# Tuning an antibody against a DUF551 protein

The target is a DUF551 domain-containing protein from Pasteurellaceae.

Target sequence: MSKENNGWVSVEDRLPAIETDVLGLCNVLGKELILIVSLELADDECYFVAINHNGPDYENAIDVTHWRPLPEPPKED

Starting antibody Fv, numbered sequentially along each chain: VH: EVQLVQSGAEVKKPGESLRISCKGSGYSFIMSAISWVRQMPGKGLEWMGRIWPDWGDKNYSPSFQGHVTLSADKSISTAYLQWSSLKASDTAIYYCARKQERRVPGFGSWGQGTLVTVSS VL: DIQMTQSPSSLSASVGDRVTITCRASQSVDDDVNWYQQKPGKAPKLLIYAADNLVSGVPSRFSGRLSGTDFTLTISSLQPEDFATYYCQQRYNLPYTFGQGTKVEIK

Backbone model:
């Protein structure tokens, strides 16, 4: 199989582990952004929140179309 | 629009197996759990369990644990309720249900129901 | 398991009457109680969520209230289309549980 999408996974195909920080491709006010997001559960639904959210979790939900694992930190020589 | 469309009515005999289905559309199927609710003739509503379609985690009401199996096929946006051996007491209407929208908890979306009749 | 004890199990009322249905949780469930209306041969319809929030499109004659573990559904002026069976449901803990239902009949 071809390795398409540069490691990005569509949220329609598979979700990341809950409560795990990942990179998310988001649409915020018409702008496409890459943010660190986490998948949360409440009330029979999954939703993504940015790592610096406040208030009830579902009120801070953002629209994420794709995700990928965070890259490993850079290593010292 | 969120829609849940269930498979048609079934007439079965005790001891037979059965799988009924609930196809979801109009929402992200894997972002939301689907519940199954039983209603025996002339009786109230009973929550049977729920399934998370992406990773397949399930929660059963104790009354149904070991008697039914929940499953899902996310490639066709379909959830299933299955019996390996039906009993006459399984005669009921079975609904699939989920929330209608993110900010409204509760079962705002329901399938049309599947009548299962189990008789000798 | 959390029991939802609903009362009355049935009632007879006339168009225009004020109707109150009560549901008591066996333990604290915060405001995680929903109310459903079901007509014969139809799937249930969500009326009220989180104890006192009216679902969009539901007539304003329906209202919910909570006090501790007691939850009420009120229909301020009963209409012909309101003759149905009503259920409360808690979603605070699994298993989710419904009250046994209250049938509202024409007097």
């Amino acid at each position: 199989m071809s390795k398409e999408n540069n490691g990005w996974v569509s949220v329609e195909d598979r979700l990341p582990a809950i409560e795990t920080d990942v990179l998310g491709l988001c649409n915020v006010l018409g702008k496409e952004l890459i943010l660190i997001v986490s998948l949360e559960l409440a009330d029979d639904e999954c939703y993504f929140v940015a790592i610096n959210h406040n208030g009830p979790d579902y009120e801070n939900a953002i629209d994420v179309t794709h995700w990928r694992p965070l890259p490993e930190p850079p290593k010292e020589d | 629009e969120v829609q849940l469309v269930q498979s048609g009515a079934e007439v079965k005999k005790p001891g037979e197996s059965l799988r009924i289905s609930c196809k979801g559309s109009g929402y992200s199927f894997i972002m939301s759990a689907i519940s199954w609710v039983r209603q025996m003739p002339g009786k109230g509503l009973e929550w049977m369990g729920r399934i998370w379609p992406d990773w397949g985690d399930k929660n059963y009401s104790p009354s149904f644990q070991g008697h039914v199996t929940l499953s899902a096929d996310k490639s066709i946006s379909t959830a299933y309720l299955q019996w390996s051996s039906l009993k006459a007491s399984d005669t009921a209407i079975y609904y699939c249900a989920r929330k209608q929208e993110r900010r409204v908890p509760g079962f705002g979306s329901w399938g049309q129901g599947t009548l299962v009749t189990v008789s000798s | 398991d959390i029991q939802m004890t609903q009362s009355p199990s049935s009632l007879s009322a006339s168009v225009g009457d004020r109707v109150t249905i009560t549901c008591r949780a066996s333990q604290s469930v915060d405001d995680d109680v929903n109310w459903y209306q079901q007509k014969p041969g139809k799937a249930p319809k969500l009326l009220i969520y989180a104890a006192d929030n009216l679902v969009s499109g539901v007539p304003s004659r329906f209202s919910g209230r909570l006090s501790g573990t007691d939850f009420t559904l009120t229909i301020s002026s009963l209409q012909p289309e309101d003759f149905a069976t009503y259920y409360c449901q808690q979603r605070y803990n699994l298993p989710y549980t419904f009250g046994q239902g209250t049938k509202v009949e024409i007097k």

All structures here are computed, and every verdict on binding comes from a prediction rather than a measurement.

## The heavy-chain loops

Q: Trial 1 makes heavy I30L in CDR-H1 of the starting design. What happens?

A: Predicted binding is about the same. Leucine lies against target Glu12, Asp13, Arg14 and Leu15, as the similarly sized isoleucine does, while heavy Ser32 loses its hydrogen bond to the target Asp44 backbone. The start remains the working design.

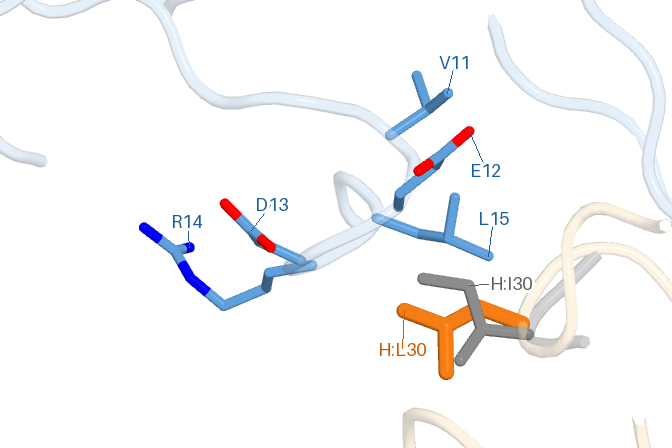
Heavy I30L beside target Val11 to Leu15, with the old side chain gray, the new one orange and target residues blue. Here and below, any dashes link polar atoms that lie close in one sampled model; a bond that most other predictions lack is treated as absent in the text.

Q: What if trial 2 pairs heavy I30L with heavy R103D in CDR-H3?

A: The pair is expected to neither help nor hurt, and is dropped. Heavy Leu30 behaves as before. Heavy Asp103 gives up the arginine's contact with target Tyr58, while heavy Arg102 gains one with target Tyr47.

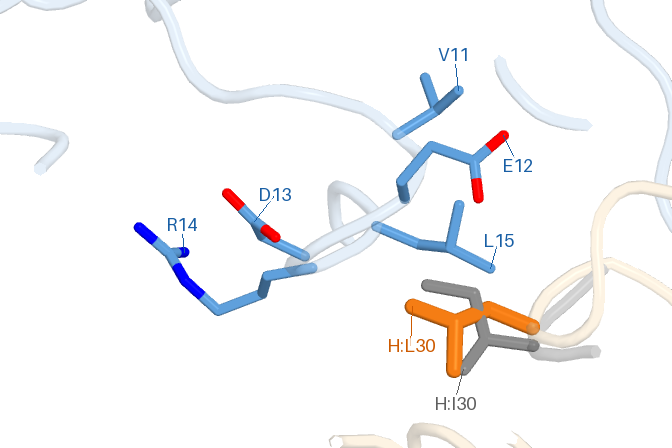
Heavy I30L with target Val11 to Leu15.

Q: How does heavy E101S, in CDR-H3, fare in trial 3?

A: It is expected to reduce affinity and is discarded. Both side chains only graze target Glu45, so the effect may be indirect. Heavy Arg102 gains contacts, but heavy Lys99 loses its salt bridge to target Glu45, and both it and heavy Ser32 lose hydrogen bonds to the target backbone.

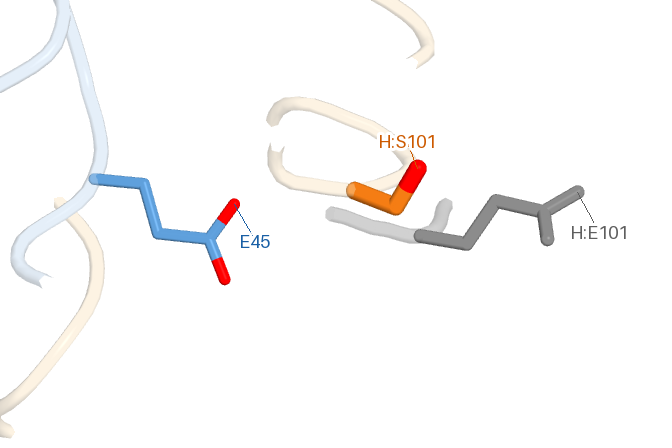
Heavy E101S with target Glu45.

Q: Trial 4 combines heavy R50K and D54F in CDR-H2. What follows?

A: This variant is predicted to bind more weakly and is set aside. Heavy Lys50 keeps the salt bridge to target Asp44. Heavy Phe54 still meets target Arg14 and Leu15, but cannot reproduce the hydrogen bond to the Leu15 backbone, and heavy framework Lys74 loses its bond to target Asp13. These losses may matter, though neither mutation is tested alone.

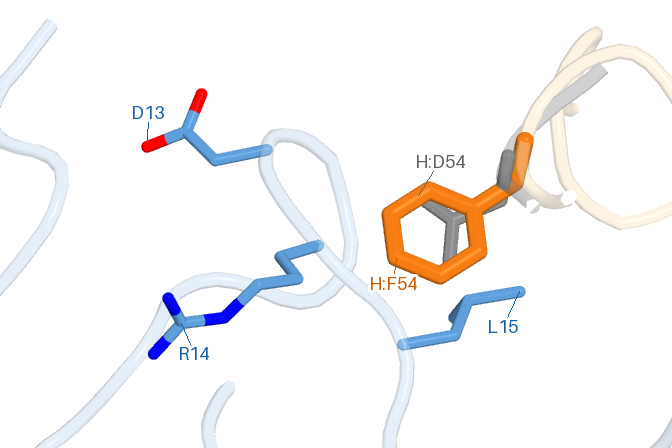
Heavy D54F with target Asp13, Arg14 and Leu15.

Q: What does heavy R103K do in trial 5?

A: Expected affinity hardly moves, so arginine stays. Lysine keeps the charge but loses the contact with target Tyr58 and finds no steady replacement. Together with trial 2, this suggests that the contact contributes little.

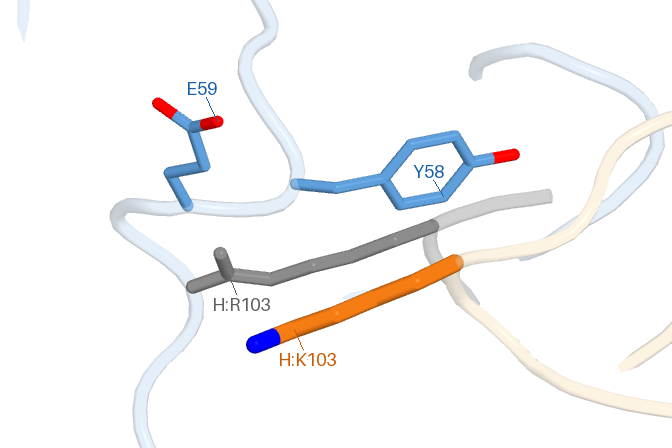
Heavy R103K with target Tyr58 and Glu59.

## Around target Asp44 and Leu15

Q: Trial 6 brings heavy K99N in CDR-H3 and light R91N in CDR-L3. What is the result?

A: Predicted binding is roughly unchanged, and neither is kept. Heavy Lys99's salt bridges to target Asp43 and Glu45 disappear, as do light Arg91's to target Asp43 and Asp44. The shorter, neutral asparagines scarcely reach this acidic patch. The contacts do not explain why that costs so little.

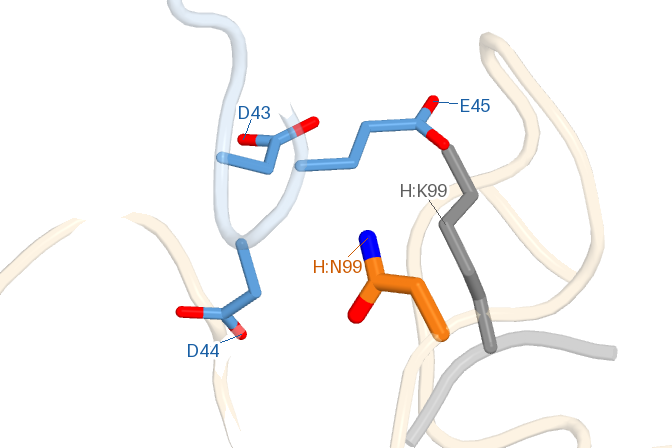
Heavy K99N with target Asp43, Asp44 and Glu45.

Q: In trial 7, what comes of heavy D54N?

A: It is predicted to bind about as tightly, and aspartate stays. Asparagine loses contact with target Arg14 but still touches target Leu15 and hydrogen-bonds to its backbone. That bond may matter more here than a negative charge.

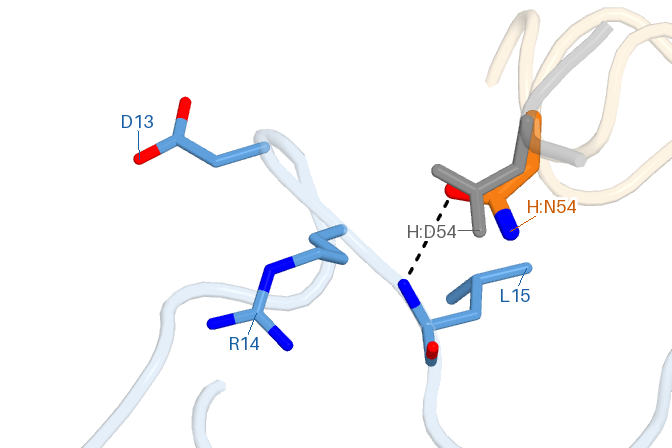
Heavy D54N with target Asp13, Arg14 and Leu15.

Q: Trial 8 tries heavy I30A. How does the design respond?

A: The mutation is expected to hurt and is discarded. Isoleucine covers target Glu12 through Leu15, whereas alanine only brushes Leu15. Heavy Ser32 and Arg98 gain polar contacts with target Glu45, but these apparently cannot make up for the missing nonpolar bulk.

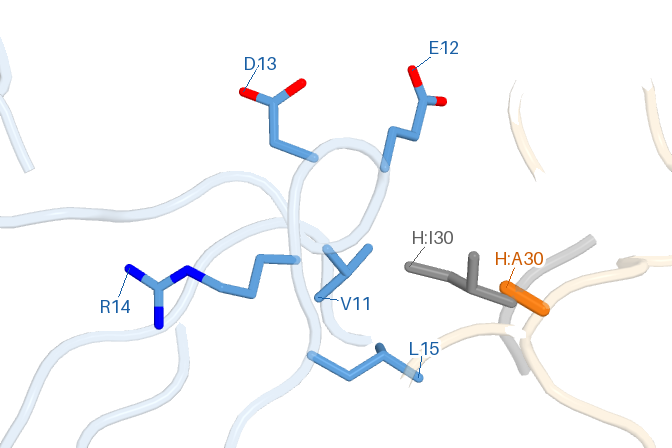
Heavy I30A with target Val11 to Leu15.

Q: What happens with heavy S28T in CDR-H1 and heavy K99Y in trial 9?

A: The variant is predicted to bind more tightly and becomes the working design. Threonine, with its extra methyl group, rests on target Val11, which serine hardly reaches. Tyrosine trades lysine's salt bridges and hydrogen bond for packing across target Asp43, Asp44 and Glu45, while light Arg91 loses its bridge to target Asp44. A closer fit may explain the gain, but the credit cannot be divided.

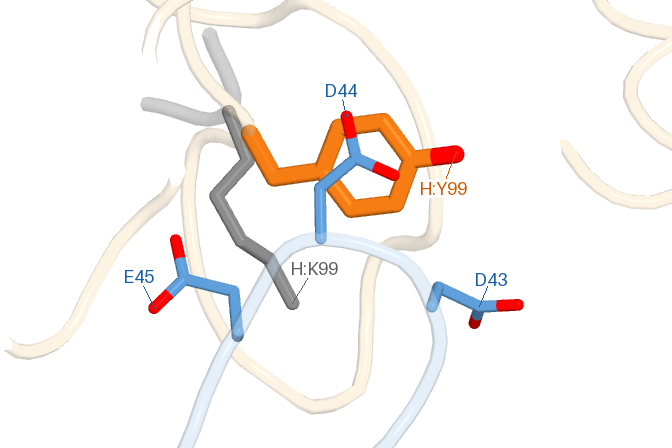
Heavy K99Y with target Asp43, Asp44 and Glu45.

## CDR-L3 and the heavy-chain loops

Q: Trial 10 adds heavy A33Q in CDR-H1, heavy R102K in CDR-H3 and light R91Y. What is their effect?

A: They are expected to reduce affinity sharply and are dropped. No reliable pose emerges, so the new contacts are unknown. In the working design, heavy Ala33 shares a backbone hydrogen bond with target Asp44, heavy Arg102 touches target Tyr47 and Ala61, and light Arg91 pairs with target Asp43. Glutamine might crowd the close backbone approach, but any of the three could contribute.

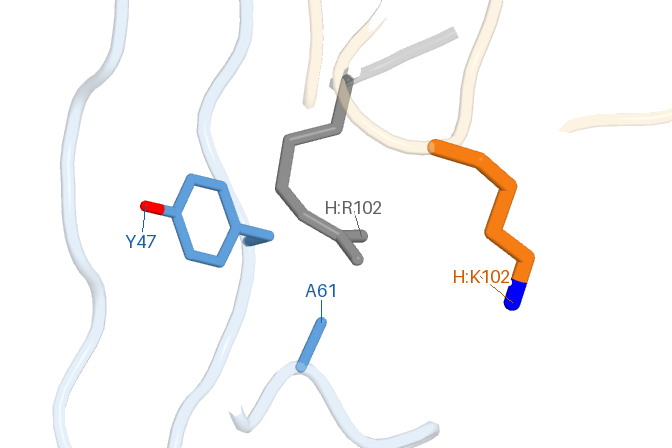
Heavy R102K with target Tyr47 and Ala61.

Q: How about heavy I30H with light R91E, in trial 11?

A: This pair is predicted to bind far more weakly and is discarded. The antibody cannot be placed with confidence. Histidine may suit the target's Glu12 to Leu15 stretch less well than isoleucine, and glutamate may repel target Asp43, the arginine's former partner. Both are inferences.

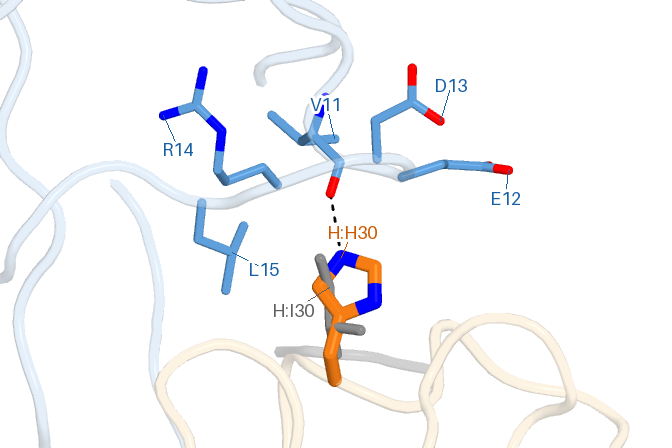
Heavy I30H with target Val11 to Leu15.

Q: Trial 12 makes heavy F107D in CDR-H3. What changes?

A: Little changes in predicted affinity, and phenylalanine stays. It only skims target Asp44, and aspartate makes no lasting contact. Light Arg91 switches its salt bridge from target Asp43 to Asp44, and heavy Tyr99 and Arg102 shed some packing, with no evident net cost.

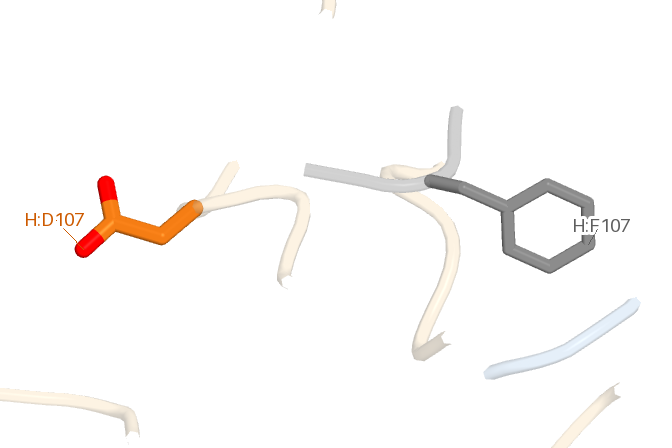
Heavy F107D, with the old binder laid onto the new pose and no target residue near enough to draw.

Q: Trial 13 applies heavy I30L to the working design, now carrying heavy Thr28 and Tyr99. What happens?

A: It is expected to enhance affinity and joins the working design. Leucine touches the same target residues as isoleucine, Glu12 through Leu15, so the contacts do not explain the gain. Since the mutation is neutral in trial 1, its value may depend on the surrounding sequence.

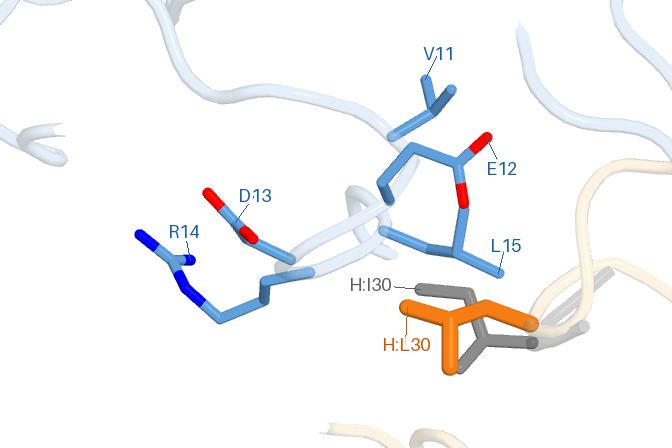
Heavy I30L with target Val11 to Leu15.

Q: What do heavy S32N in CDR-H1 and heavy D54P do in trial 14?

A: They are expected to hurt badly and are not kept. Heavy residue 32 stays at the fringe of target Asp44 and Glu45. Proline still touches target Leu15, but loses the hydrogen bond to its backbone and the contact with target Arg14. Heavy Lys74 again loses its bond to target Asp13. The echo of trial 4 points toward position 54, without isolating it.

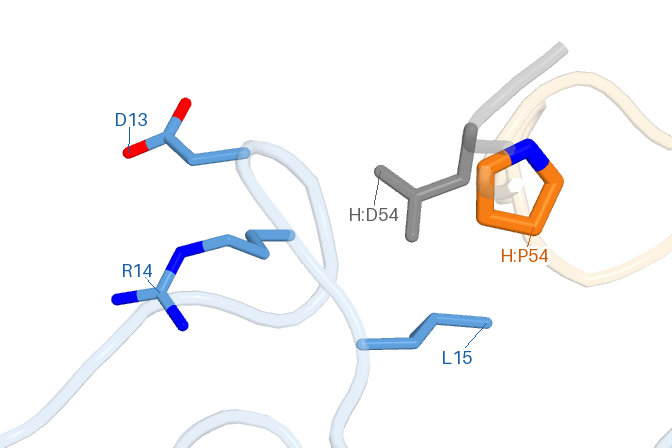
Heavy D54P with target Asp13, Arg14 and Leu15.

## The residues surrounding target Asp44 and Glu45

Q: Trial 15 combines heavy R50Y, heavy R102N and, in CDR-L3, light Y96F. How does it fare?

A: The variant is predicted to bind much more weakly and is dropped, with no trustworthy pose to inspect. Beforehand, heavy Arg102 touches target Ala61, while target Asp44 takes a salt bridge from heavy Arg50 and a hydrogen bond from light Tyr96. Removing both the charge and the hydroxyl plausibly leaves that aspartate short of partners.

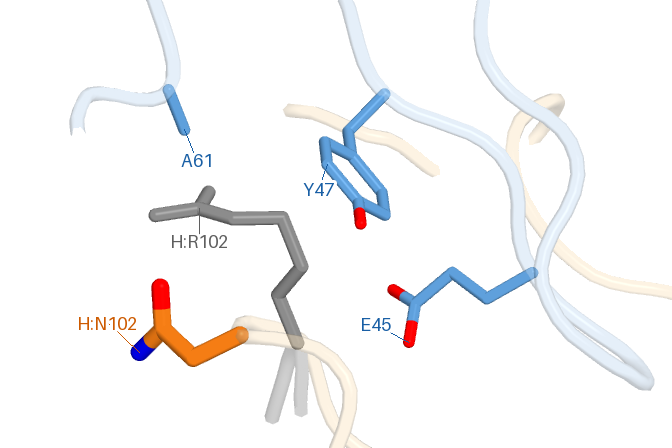
Heavy R102N, with the variant laid onto the earlier design's pose, beside target Glu45, Tyr47 and Ala61.

Q: Trial 16 makes heavy W52F in CDR-H2, with heavy E101S and P105N in CDR-H3. What results?

A: Together they are expected to help, and all enter the working design. The smaller ring of heavy Phe52 keeps contact with target Leu41 and Asp44 but leaves Glu45. Heavy residues 101 and 105 remain marginal to the interface. Elsewhere, heavy Ser32 gains a hydrogen bond to target Glu45, heavy Trp55 meets target Cys46, and heavy Arg102 leaves target Ala61 and bonds to the target Tyr58 backbone. The loops may settle better, but no single mutation earns the credit, and E101S alone is expected to hurt in trial 3.

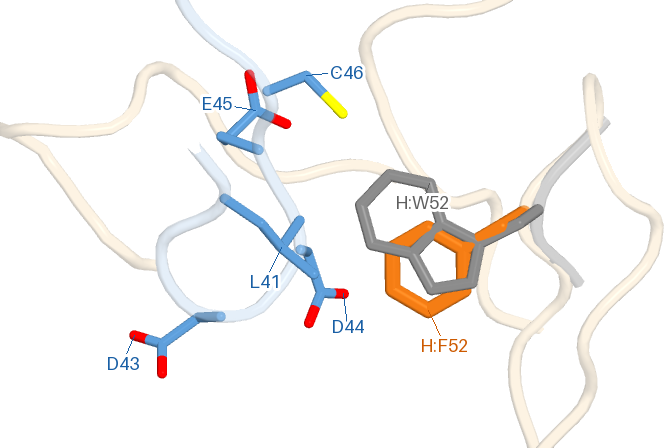
Heavy W52F with target Leu41 and Asp43 to Cys46.

Q: What follows from heavy R98F in CDR-H3 and light Y96M in trial 17?

A: The pair is expected to reduce affinity greatly and is discarded. Its pose is too uncertain to read. In the working design, heavy Arg98 forms a salt bridge with target Glu45, and light Tyr96 hydrogen-bonds to target Asp44. Neither nonpolar replacement can do the same, a likely reason for the drop.

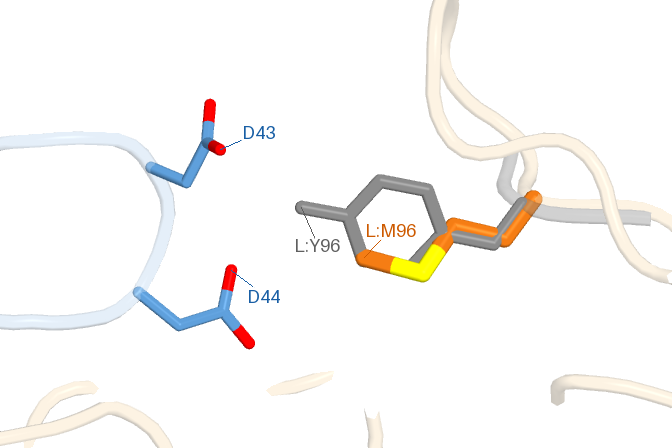
Light Y96M, with the variant laid onto the earlier design's pose, beside target Asp43 and Asp44.

Q: Trial 18 tests heavy R50P. What does it do?

A: The design is predicted to bind far more weakly, so arginine stays. Proline scarcely reaches target Asp44, and a new hydrogen bond from heavy Ser35 apparently cannot replace the lost salt bridge. Proline may also distort the antibody backbone.

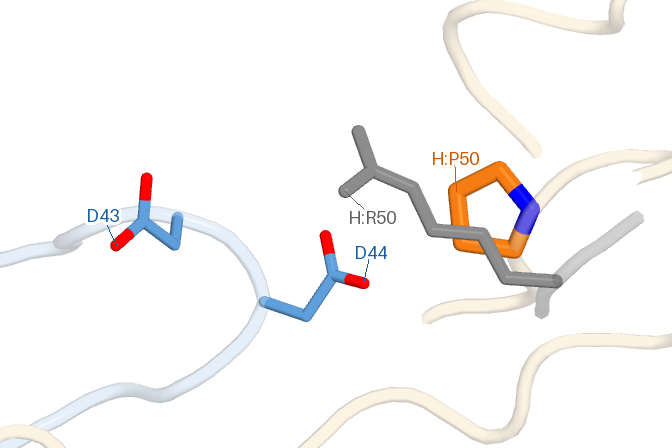
Heavy R50P with target Asp43 and Asp44.

## The whole interface

The best design comes from trial 16 and carries heavy S28T, I30L, W52F, K99Y, E101S and P105N, with the light chain unchanged. It is predicted to bind far more tightly than the start, through a confidently modelled interface.

Its sequence: VH: EVQLVQSGAEVKKPGESLRISCKGSGYTFLMSAISWVRQMPGKGLEWMGRIFPDWGDKNYSPSFQGHVTLSADKSISTAYLQWSSLKASDTAIYYCARYQSRRVNGFGSWGQGTLVTVSS VL: DIQMTQSPSSLSASVGDRVTITCRASQSVDDDVNWYQQKPGKAPKLLIYAADNLVSGVPSRFSGRLSGTDFTLTISSLQPEDFATYYCQQRYNLPYTFGQGTKVEIK

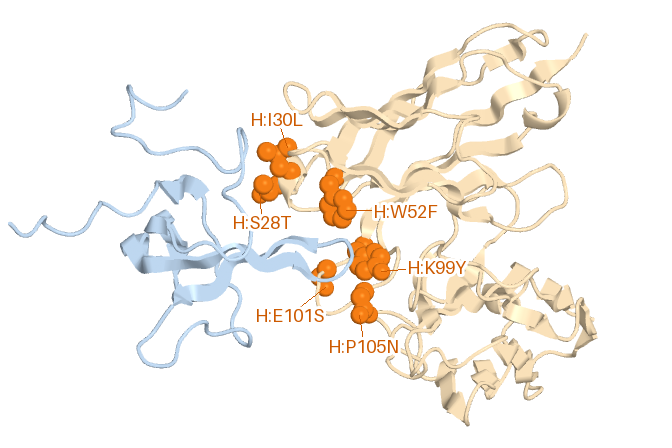
The final complex, with the target pale blue, the binder pale orange and side chains that differ from the start as orange spheres.

At the target's acidic Asp43 to Glu45 patch, the predictions favor positive charges and hydrogen-bond donors: heavy Arg50 and light Tyr96 for Asp44, heavy Arg98 and Ser32 for Glu45, and light Arg91 for Asp43. Of these, only Arg50 is tested alone, and not every salt bridge seems necessary. The favored design also sets aromatic rings at heavy 52 and 99 against this patch. It keeps small heavy Ala33 and nonpolar heavy Met31, whose backbones pair with target Asp44 and Cys46.

Along the target's Val11 to Leu15 loop, the predictions favor a bulky aliphatic side chain at heavy 30, preferably leucine in the company of heavy Thr28 and Tyr99, and aspartate or asparagine at heavy 54 to bond with the backbone. Heavy 103 and 107 appear tolerant of change.

The predictions argue against alanine at heavy 30 and proline at heavy 50. Less certainly, because the mutations come in groups, they disfavor enlarging heavy 33, making light 91 acidic, or placing nonpolar side chains at heavy 54, heavy 98 or light 96.